# A nanobody against stage V sporulation protein S: a case study in recognition

A surface that mixes positive charge with nonpolar patches poses a double problem: a binder must offer acids to the lysines and arginine, yet also lay uncharged side chains against the greasy ground between them. The target here is stage V sporulation protein S from Erysipelotrichales, a protein named for a stage of bacterial spore formation. The binder is a nanobody. Structures and outcomes alike are computed predictions; none has been measured.

Target sequence: MKNGNKVMKITKGVIRTEEGIQDIPAYVTKCSSSLMHFLEEGSTVTIKAMGNRAIANTMKTIARAGKLLETENKILEISTPVFILEKIADTDSELAVFNINVSVR

Starting nanobody: QVQLQESGGGLVQAGGSLRLSCAASGSTFSIDIMGWYRQAPGKEREFVAAINDDGYAVYADSVKGRFTISRDNAKNTVYLQMNSLKPEDTAVYYCAVEGASSDDYDYWGQGTQVTVSS

In silico complex, binder last:
């Protein structure tokens, strides 16, 4: 039974220090656990990401969740990904935001 | 396109506290990393703290245990709570933000002066 739709934001998964850019420990694992939580509630999930690294993390997150669901004999379904343009307030500039819907069959 | 407005600096006695704020205008989705740097006269700008969109925070060794970075994503505002201030903390403090698709800090504030008297 599906329990409505949840929205997740997945980012680059990094932090910047005096030594430069560093990966946040276990970021994809954390994202996958959050995704699994929503899917186990019966929710569909819209994942939003901006930029190449965030999109890569989104796909890694989905792949990990799919592998976990496989052990439960469940199938992960994804939508056709789309970019949705969001305007920056009070400007002519727009930002392309990656969107993908995820659910369990 | 992000505008940064810093506040909260001033003069304080050693051992005292200050709370810096930096409000960023623009799309909330576009900002991933927010950070604080400082520069004392005659010295290089140095890292103080940074925080990502999820609240993961890192600190320079010199401020660990005394300073706390936090953010309010609804307001696109980053804070730096500075406790147990020392004269060595005297500097101009700058906030910086890095966009979601960027590979470095995109925008820097003008800086706010913090002066710690002995």
């Amino acid at each position: 039974m599906k329990n409505g739709n949840k929205v997740m934001k997945i980012t680059k998964g990094v932090i910047r220090t005096e030594e430069g850019i560093q990966d946040i420990p276990a970021y994809v694992t954390k994202c996958s656990s959050s995704l699994m939580h929503f899917l186990e509630e019966g929710s569909t999930v819209t994942i939003k990401a901006m930029g190449n690294r965030a999109i890569a993390n989104t796909m890694k997150t989905i792949a990990r969740a799919g592998k976990l669901l496989e052990t439960e004999n469940k199938i992960l379904e994804i939508s056709t990904p789309v970019f949705i343009l969001e305007k920056i307030a009070d400007t002519d500039s727009e930002l392309a935001v990656f969107n993908i819907n995820v659910s369990v069959r | 396109q992000v505008q940064l407005q810093e506040s909260g600096g001033g003069l304080v006695q050693a051992g005292g506290s200050l709370r810096l704020s930096c409000a960023a205008s623009g799309s909330t989705f576009s900002i991933d990393i927010m950070g604080w740097y400082r520069q004392a006269p005659g010295k290089e700008r140095e890292f103080v703290a940074a925080i990502n969109d999820d609240g993961y925070a890192v600190y320079a060794d010199s401020v660990k245990g005394r300073f706390t970075i936090s953010r309010d994503n609804a307001k696109n505002t980053v804070y730096l709570q500075m406790n147990s201030l020392k004269p060595e903390d005297t500097a101009v403090y700058y906030c910086a933000v890095e966009g979601a698709s960027s590979d470095d800090y995109d925008y820097w504030g003008q800086g706010t002066q913090v002066t710690v008297s002995s």

Residues are numbered sequentially along each chain, not by an antibody scheme. On the target, Lys9, Lys12, Arg16 and Lys48 supply positive charge, while Val14, Ile15, Ile24, Met50 and Val97 supply nonpolar surface. In the starting nanobody, Phe29, Asp32 and Ile33 of CDR1, Asp53 and Tyr56 of CDR2, and Glu98 to Tyr105 of CDR3 cover much of this ground. Each trial below alters the parent, the best design so far.

Trial 1. The mutations are Phe29→Trp + Ser102→Asp + Tyr105→Glu. In the parent, Phe29 lies against target Lys9, Lys48, Met50 and Val97, the backbone of Ser102 hydrogen-bonds to Lys12, and Tyr105 rests on Arg16. Predicted affinity is essentially unchanged, and the parent stays. Trp29 keeps its neighbors except Met50, and Asp102 forms a salt bridge with Lys12, but Glu105 finds no steady partner. Glu98 also loses its salt bridge with Lys12, so the new charge pairing may simply replace an old one.

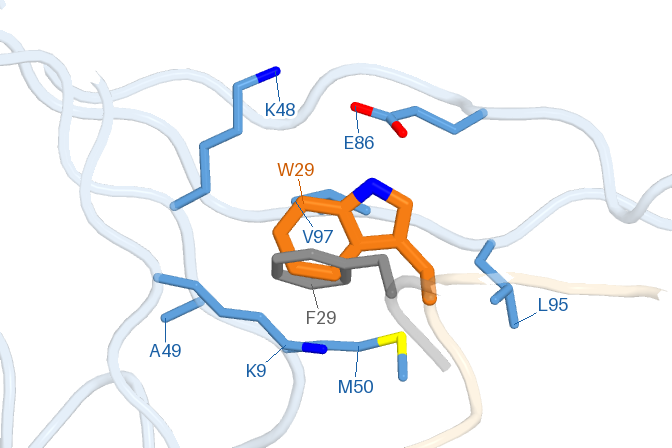
Phe29→Trp near target Lys9, Lys48, Met50 and Val97, with the old side chain gray, the new one orange and the target's residues blue. Dashes in these pictures mark polar contacts in a single prediction; the text follows the consensus of the predictions, so the two can differ.

Trial 2. The single mutation is Asp104→Ser, in CDR3. Asp104 forms a salt bridge with target Arg16. The variant ranks higher than the parent and replaces it. Ser104 makes only slight contact with Arg16, so the contacts do not explain the predicted gain. Glu98 can also pair with Arg16, which perhaps makes the lost bridge less costly.

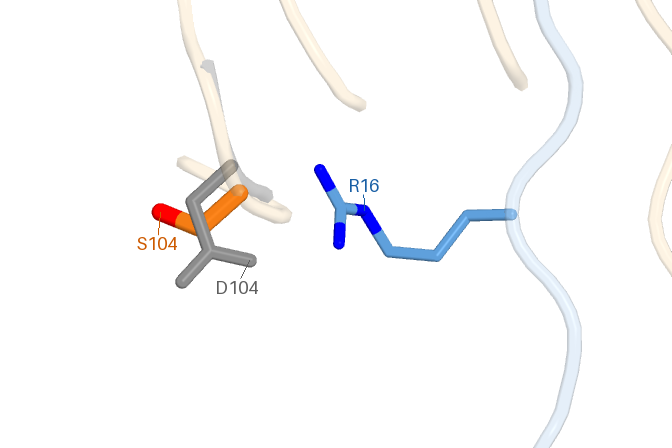
Asp104→Ser beside target Arg16.

Trial 3. The mutations are Asn52→Ser + Val58→Ser in CDR2, and Ser101→Tyr in CDR3. Asn52 touches target Ile24, Val58 lies on Ile15 and Thr17, and Ser101 lightly meets Met50 and Gly51. The combination is predicted to improve binding and becomes the parent. Ser52 has only light contacts, with Val14, Ile15 and Ile24. The Ser58 side chain hydrogen-bonds to the backbone of Arg16 and still meets Thr17, while Tyr101 settles on Met50 and Gly51. Tyr101's larger surface may help, but the three effects cannot be separated here.

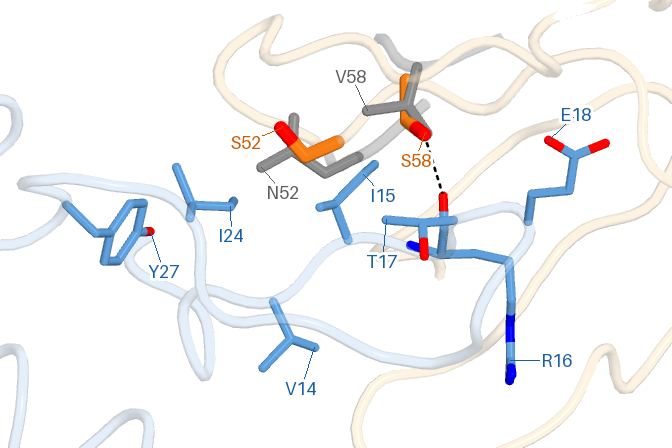
Val58→Ser and Asn52→Ser near target Val14, Ile15, Arg16, Thr17 and Ile24.

Trial 4. Phe29→Met is tested alone. Phe29 touches target Lys9, Lys48, Met50 and Val97, and its backbone hydrogen-bonds to Lys9. The variant is expected to bind about as well as the parent, which is retained. Met29 keeps the backbone bond, but its side chain now meets only Lys48; elsewhere, Glu98 gains contact with Arg16. Both side chains are nonpolar, which may be why the exchange is tolerated.

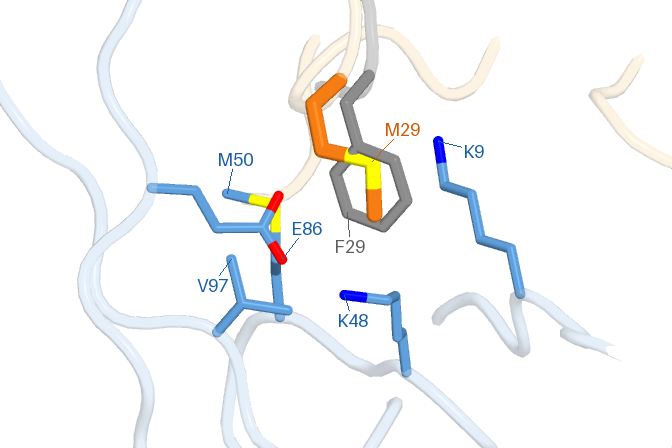
Phe29→Met near target Lys9, Lys48, Met50 and Val97.

Trial 5. Ser58→Ala removes the hydroxyl that hydrogen-bonds to the backbone of target Arg16; Ser58 also touches Thr17. No clear shift in predicted affinity follows, and the parent remains. Ala58 keeps Thr17, and nearby Ala60 gains contact with Glu18. The hydrogen bond therefore seems to add little by itself in the model.

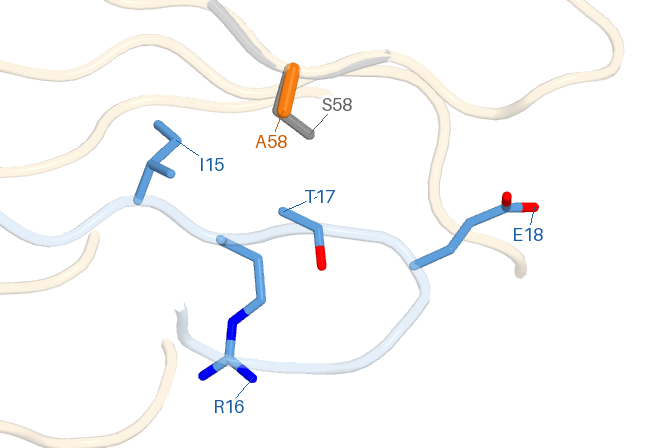
Ser58→Ala near target Ile15, Arg16, Thr17 and Glu18.

Trial 6. The mutations are Ile33→Leu + Tyr56→Ile + Ser58→Asp. Ile33 lies against target Val14 and Ile15, Tyr56 covers Ile15, Ile24 and Pro25, and Ser58 bonds to the Arg16 backbone and touches Thr17. The variant ranks far lower, so the parent is kept. The model gives no trustworthy placement for it, so its new contacts cannot be read. Loss of the aromatic ring at position 56 may contribute, though three changes arrived together.

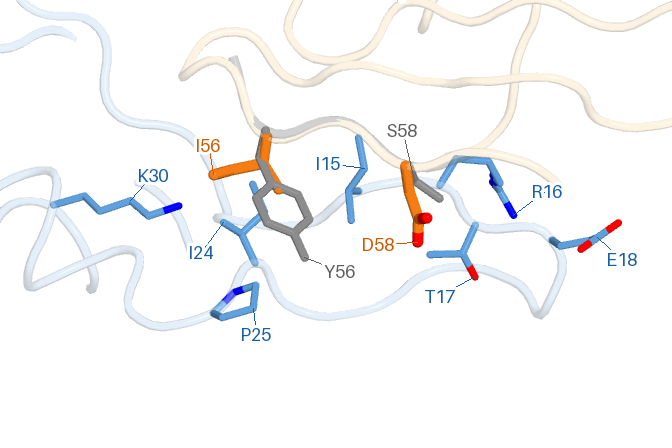
Ser58→Asp and Tyr56→Ile, laid onto the parent's pose, near target Ile15, Arg16, Thr17, Ile24 and Pro25.

Trial 7. The mutations are Ser102→Arg + Ser104→Thr. The backbone of Ser102 hydrogen-bonds to target Lys12, and Ser104 lightly meets Arg16. The pair is predicted to bind about as well as the parent, which stays in place. Arg102 loses the hydrogen bond and only grazes Lys12, while Thr104 has no steady contact. Asp32 gains a salt bridge with Lys12 and Glu98 touches Arg16, which may offset placing an arginine near a lysine.

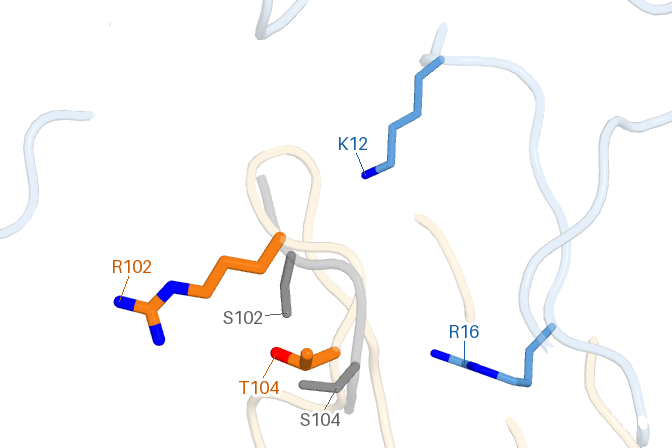
Ser102→Arg and Ser104→Thr near target Lys12 and Arg16.

Trial 8. Phe29→Met returns, now with Tyr105→Gln. Phe29 has the contacts described in trial 4, and Tyr105 rests on target Arg16. This pair ranks higher and is the new parent. Met29 now reaches Lys9, Lys48, Ala49, Met50 and Val97; Gln105 keeps only a light touch on Arg16, while Glu98 gains contact there. Since Met29 alone made no clear difference, the predicted gain may depend on Gln105 or on the pairing; no trial tests Gln105 alone.

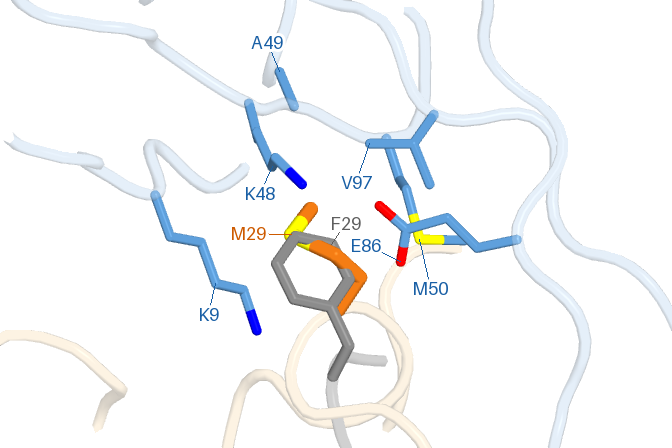
Phe29→Met near target Lys9, Lys48, Ala49, Met50 and Val97.

Trial 9. The mutations are Ser52→Met + Asp103→Asn. Ser52 sits lightly near target Val14, Ile15 and Ile24, and the backbone of Asp103 hydrogen-bonds to Arg16. Predicted affinity falls sharply, and the parent is unchanged. No dependable pose emerges, so the new contacts are unknown. Met is much larger than Ser and may crowd position 52, but Asn103 could equally be responsible.

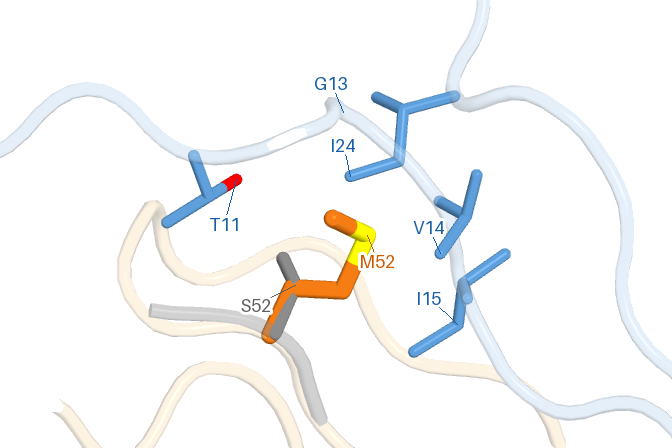
Ser52→Met, laid onto the parent's pose, near target Val14, Ile15 and Ile24.

Trial 10. The mutations are Asp32→Pro + Asp54→His + Asp103→Gly. Asp32 forms a salt bridge with target Lys9 and touches Thr11, Asp54 touches Tyr27, and the Asp103 backbone bonds to Arg16. The triple variant is expected to be a much weaker binder, and the parent stands. Its placement is too uncertain to interpret. Three acids disappear from a binder facing a largely basic surface, a plausible but unseparated cause.

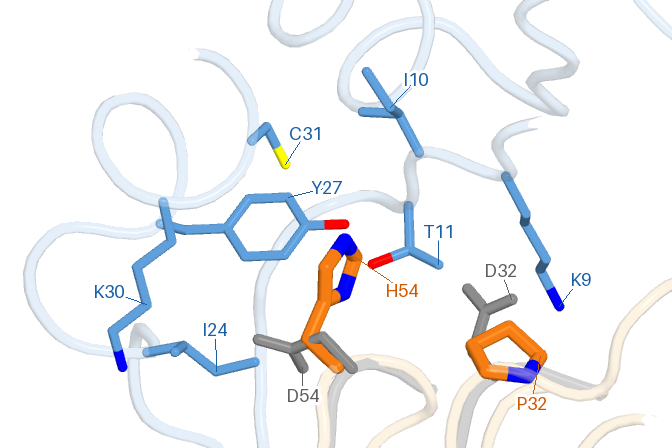
Asp54→His and Asp32→Pro, laid onto the parent's pose, near target Lys9, Thr11, Tyr27 and Lys30.

Trial 11. The mutations are Ile33→Asn + Tyr56→Leu + Glu98→Val. Ile33 meets target Val14 and Ile15, Tyr56 covers Ile15, Ile24 and Pro25, and Glu98 forms a salt bridge with Arg16. The change is predicted to impair binding severely; the parent is retained. Again the model cannot place the variant reliably. Glu98→Val removes the negative charge that pairs with Arg16, one possible contributor among three.

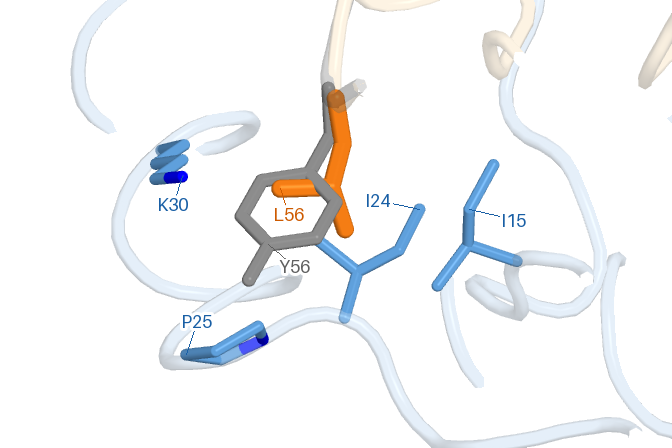
Tyr56→Leu, laid onto the parent's pose, near target Ile15, Ile24, Pro25 and Lys30.

Trial 12. The mutations are Ala50→Gln + Ser58→Gln + Asp103→Tyr. Ala50 touches target Arg16, Ser58 bonds to that residue's backbone and meets Thr17, and the Asp103 backbone also bonds to Arg16. The variant ranks far below the parent, which continues. No credible interface is available to inspect. All three replacements are bulkier, so crowding is a reasonable guess, without showing where.

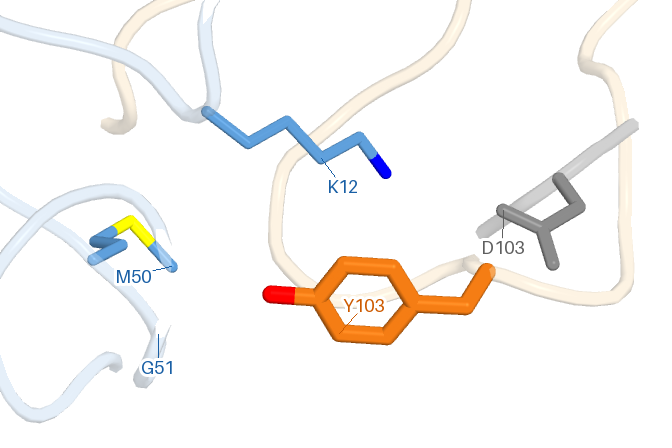
Asp103→Tyr, laid onto the parent's pose, near target Lys12, Met50 and Gly51.

Trial 13. The mutations are Ser30→Gln + Ala100→Ile + Asp103→Glu. Ser30 lightly touches target Met50 and Leu95; Ala100 meets Met50 and bonds through its backbone to Lys12; the Asp103 backbone bonds to Arg16. The variant is predicted to bind less well, and the parent holds. Gln30 keeps only Leu95, while Ile100 and Glu103 preserve the listed contacts. Elsewhere, Met29 leaves Lys9 and Lys48, and Asp32 loses its salt bridge with Lys9, a loss of charge pairing that may matter.

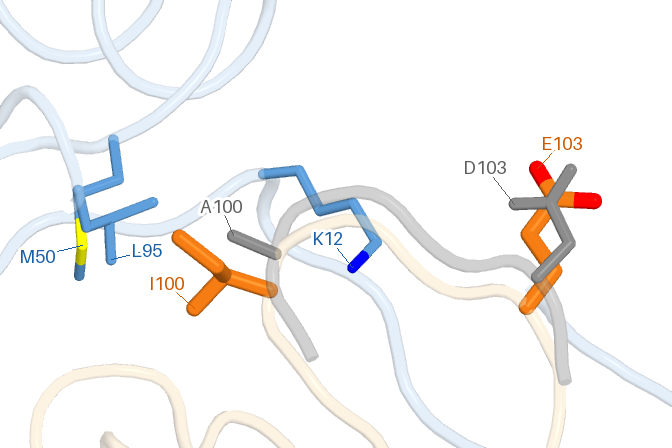
Ala100→Ile and Asp103→Glu near target Lys12, Met50 and Leu95.

Trial 14. The mutations are Ile31→Tyr + Asp32→Ser + Tyr101→Pro. The Ile31 backbone hydrogen-bonds to target Lys9, Asp32 forms a salt bridge with Lys9 and touches Thr11, and Tyr101 lies on Met50 and Gly51. Predicted affinity drops by a large margin, leaving the parent in place. The whole pose shifts. Tyr31 gains Lys9, Met50 and Val97 and a hydrogen bond to Glu86, but Ser32 has no steady contact and Pro101 keeps only Met50. Ser32 cannot replace the acid's charge pairing with Lys9, which may be part of the cost.

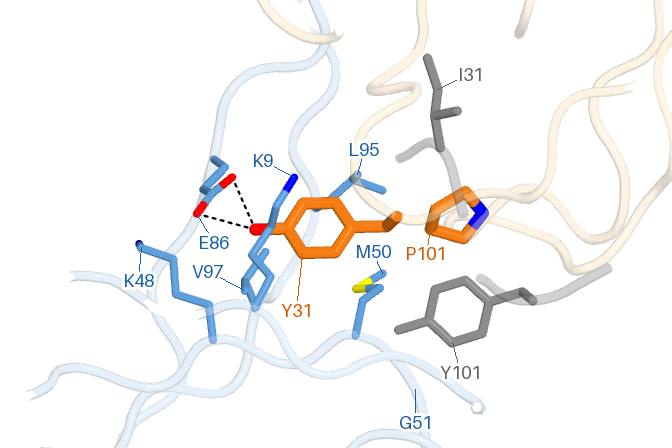
Ile31→Tyr and Tyr101→Pro near target Lys9, Met50, Gly51, Glu86 and Val97.

Trial 15. The mutations are Ile51→Asp + Tyr56→Arg. Ile51 lightly touches target Ile15, and Tyr56 covers Ile15, Ile24 and Pro25. The pair is expected to be a far weaker binder, so the parent is kept. The model offers no secure placement. Two charged side chains replace uncharged ones beside nonpolar residues, a likely mismatch, though the pair alone cannot apportion it.

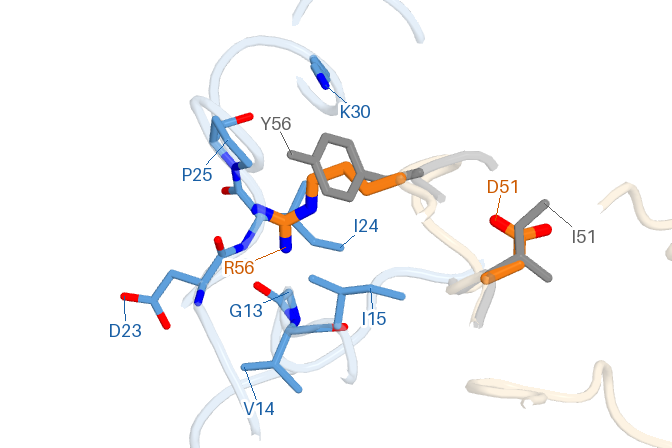
Tyr56→Arg and Ile51→Asp, laid onto the parent's pose, near target Ile15, Ile24, Pro25 and Lys30.

Trial 16. Tyr56→Arg is now made alone, against the same Tyr56 contacts with target Ile15, Ile24 and Pro25. It ranks far lower than the parent, which is not replaced. Arg56 keeps only Ile24 and comes close to Lys30, another positive charge. Met29 also loses Lys48, and Asp53 loses its salt bridge with Lys9. Repulsion between like charges probably contributes, and this single mutation is enough for a large predicted loss.

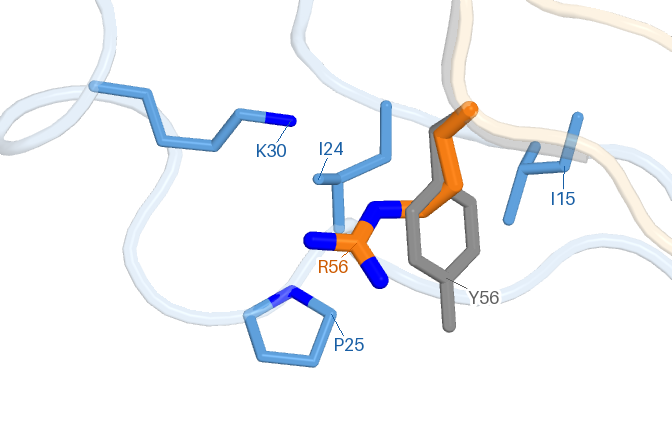
Tyr56→Arg near target Ile15, Ile24, Pro25 and Lys30.

The best design is the parent from trial 8, carrying Phe29→Met + Asn52→Ser + Val58→Ser + Ser101→Tyr + Asp104→Ser + Tyr105→Gln. It is predicted to be a far stronger binder than the starting nanobody, with a confidently modelled interface.

Final nanobody: QVQLQESGGGLVQAGGSLRLSCAASGSTMSIDIMGWYRQAPGKEREFVAAISDDGYASYADSVKGRFTISRDNAKNTVYLQMNSLKPEDTAVYYCAVEGAYSDSQDYWGQGTQVTVSS

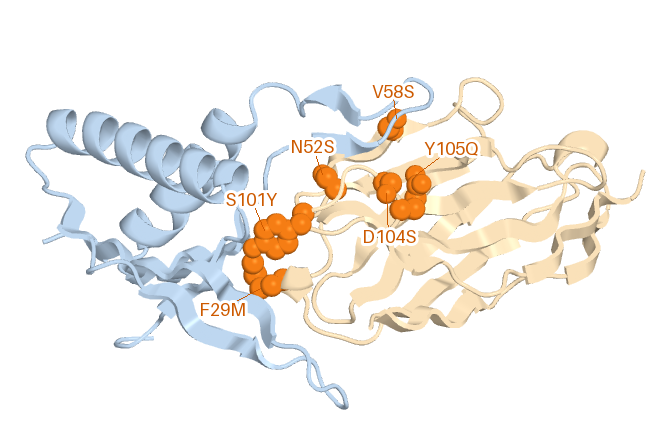
The whole final complex, with the target pale blue, the binder pale orange and the side chains that differ from the start shown as orange spheres.

What this target wants, according to the predictions, is a nonpolar and aromatic core flanked by well-placed acids. The clearest requirement is Tyr56 over target Ile15, Ile24 and Pro25: Arg alone is strongly disfavored, and Ile and Leu appear only in combinations that fare badly. Ile33 suits Val14 and Ile15, though its replacements were never tested alone. Position 29 accepts Phe or Met, and Trp is tolerated in combination. Tyr101 offers broad contact with Met50 and Gly51 within a favored trio.

Acids are best kept at Asp32, facing Lys9, and Glu98, facing Arg16; losing either coincides with large predicted losses, always alongside other mutations. Asp103 is also worth keeping, since every combination that changes it ranks lower. Yet more acid is not automatically better: Ser is favored over Asp at position 104. Position 52 appears to favor a small side chain, while position 58 accepts Ser or Ala; Asp and Gln there occur only in poorly ranked combinations. Position 102 tolerates varied chemistry. Above all, the predictions advise against positive charge near Lys30 and against trading away the Tyr56 contact.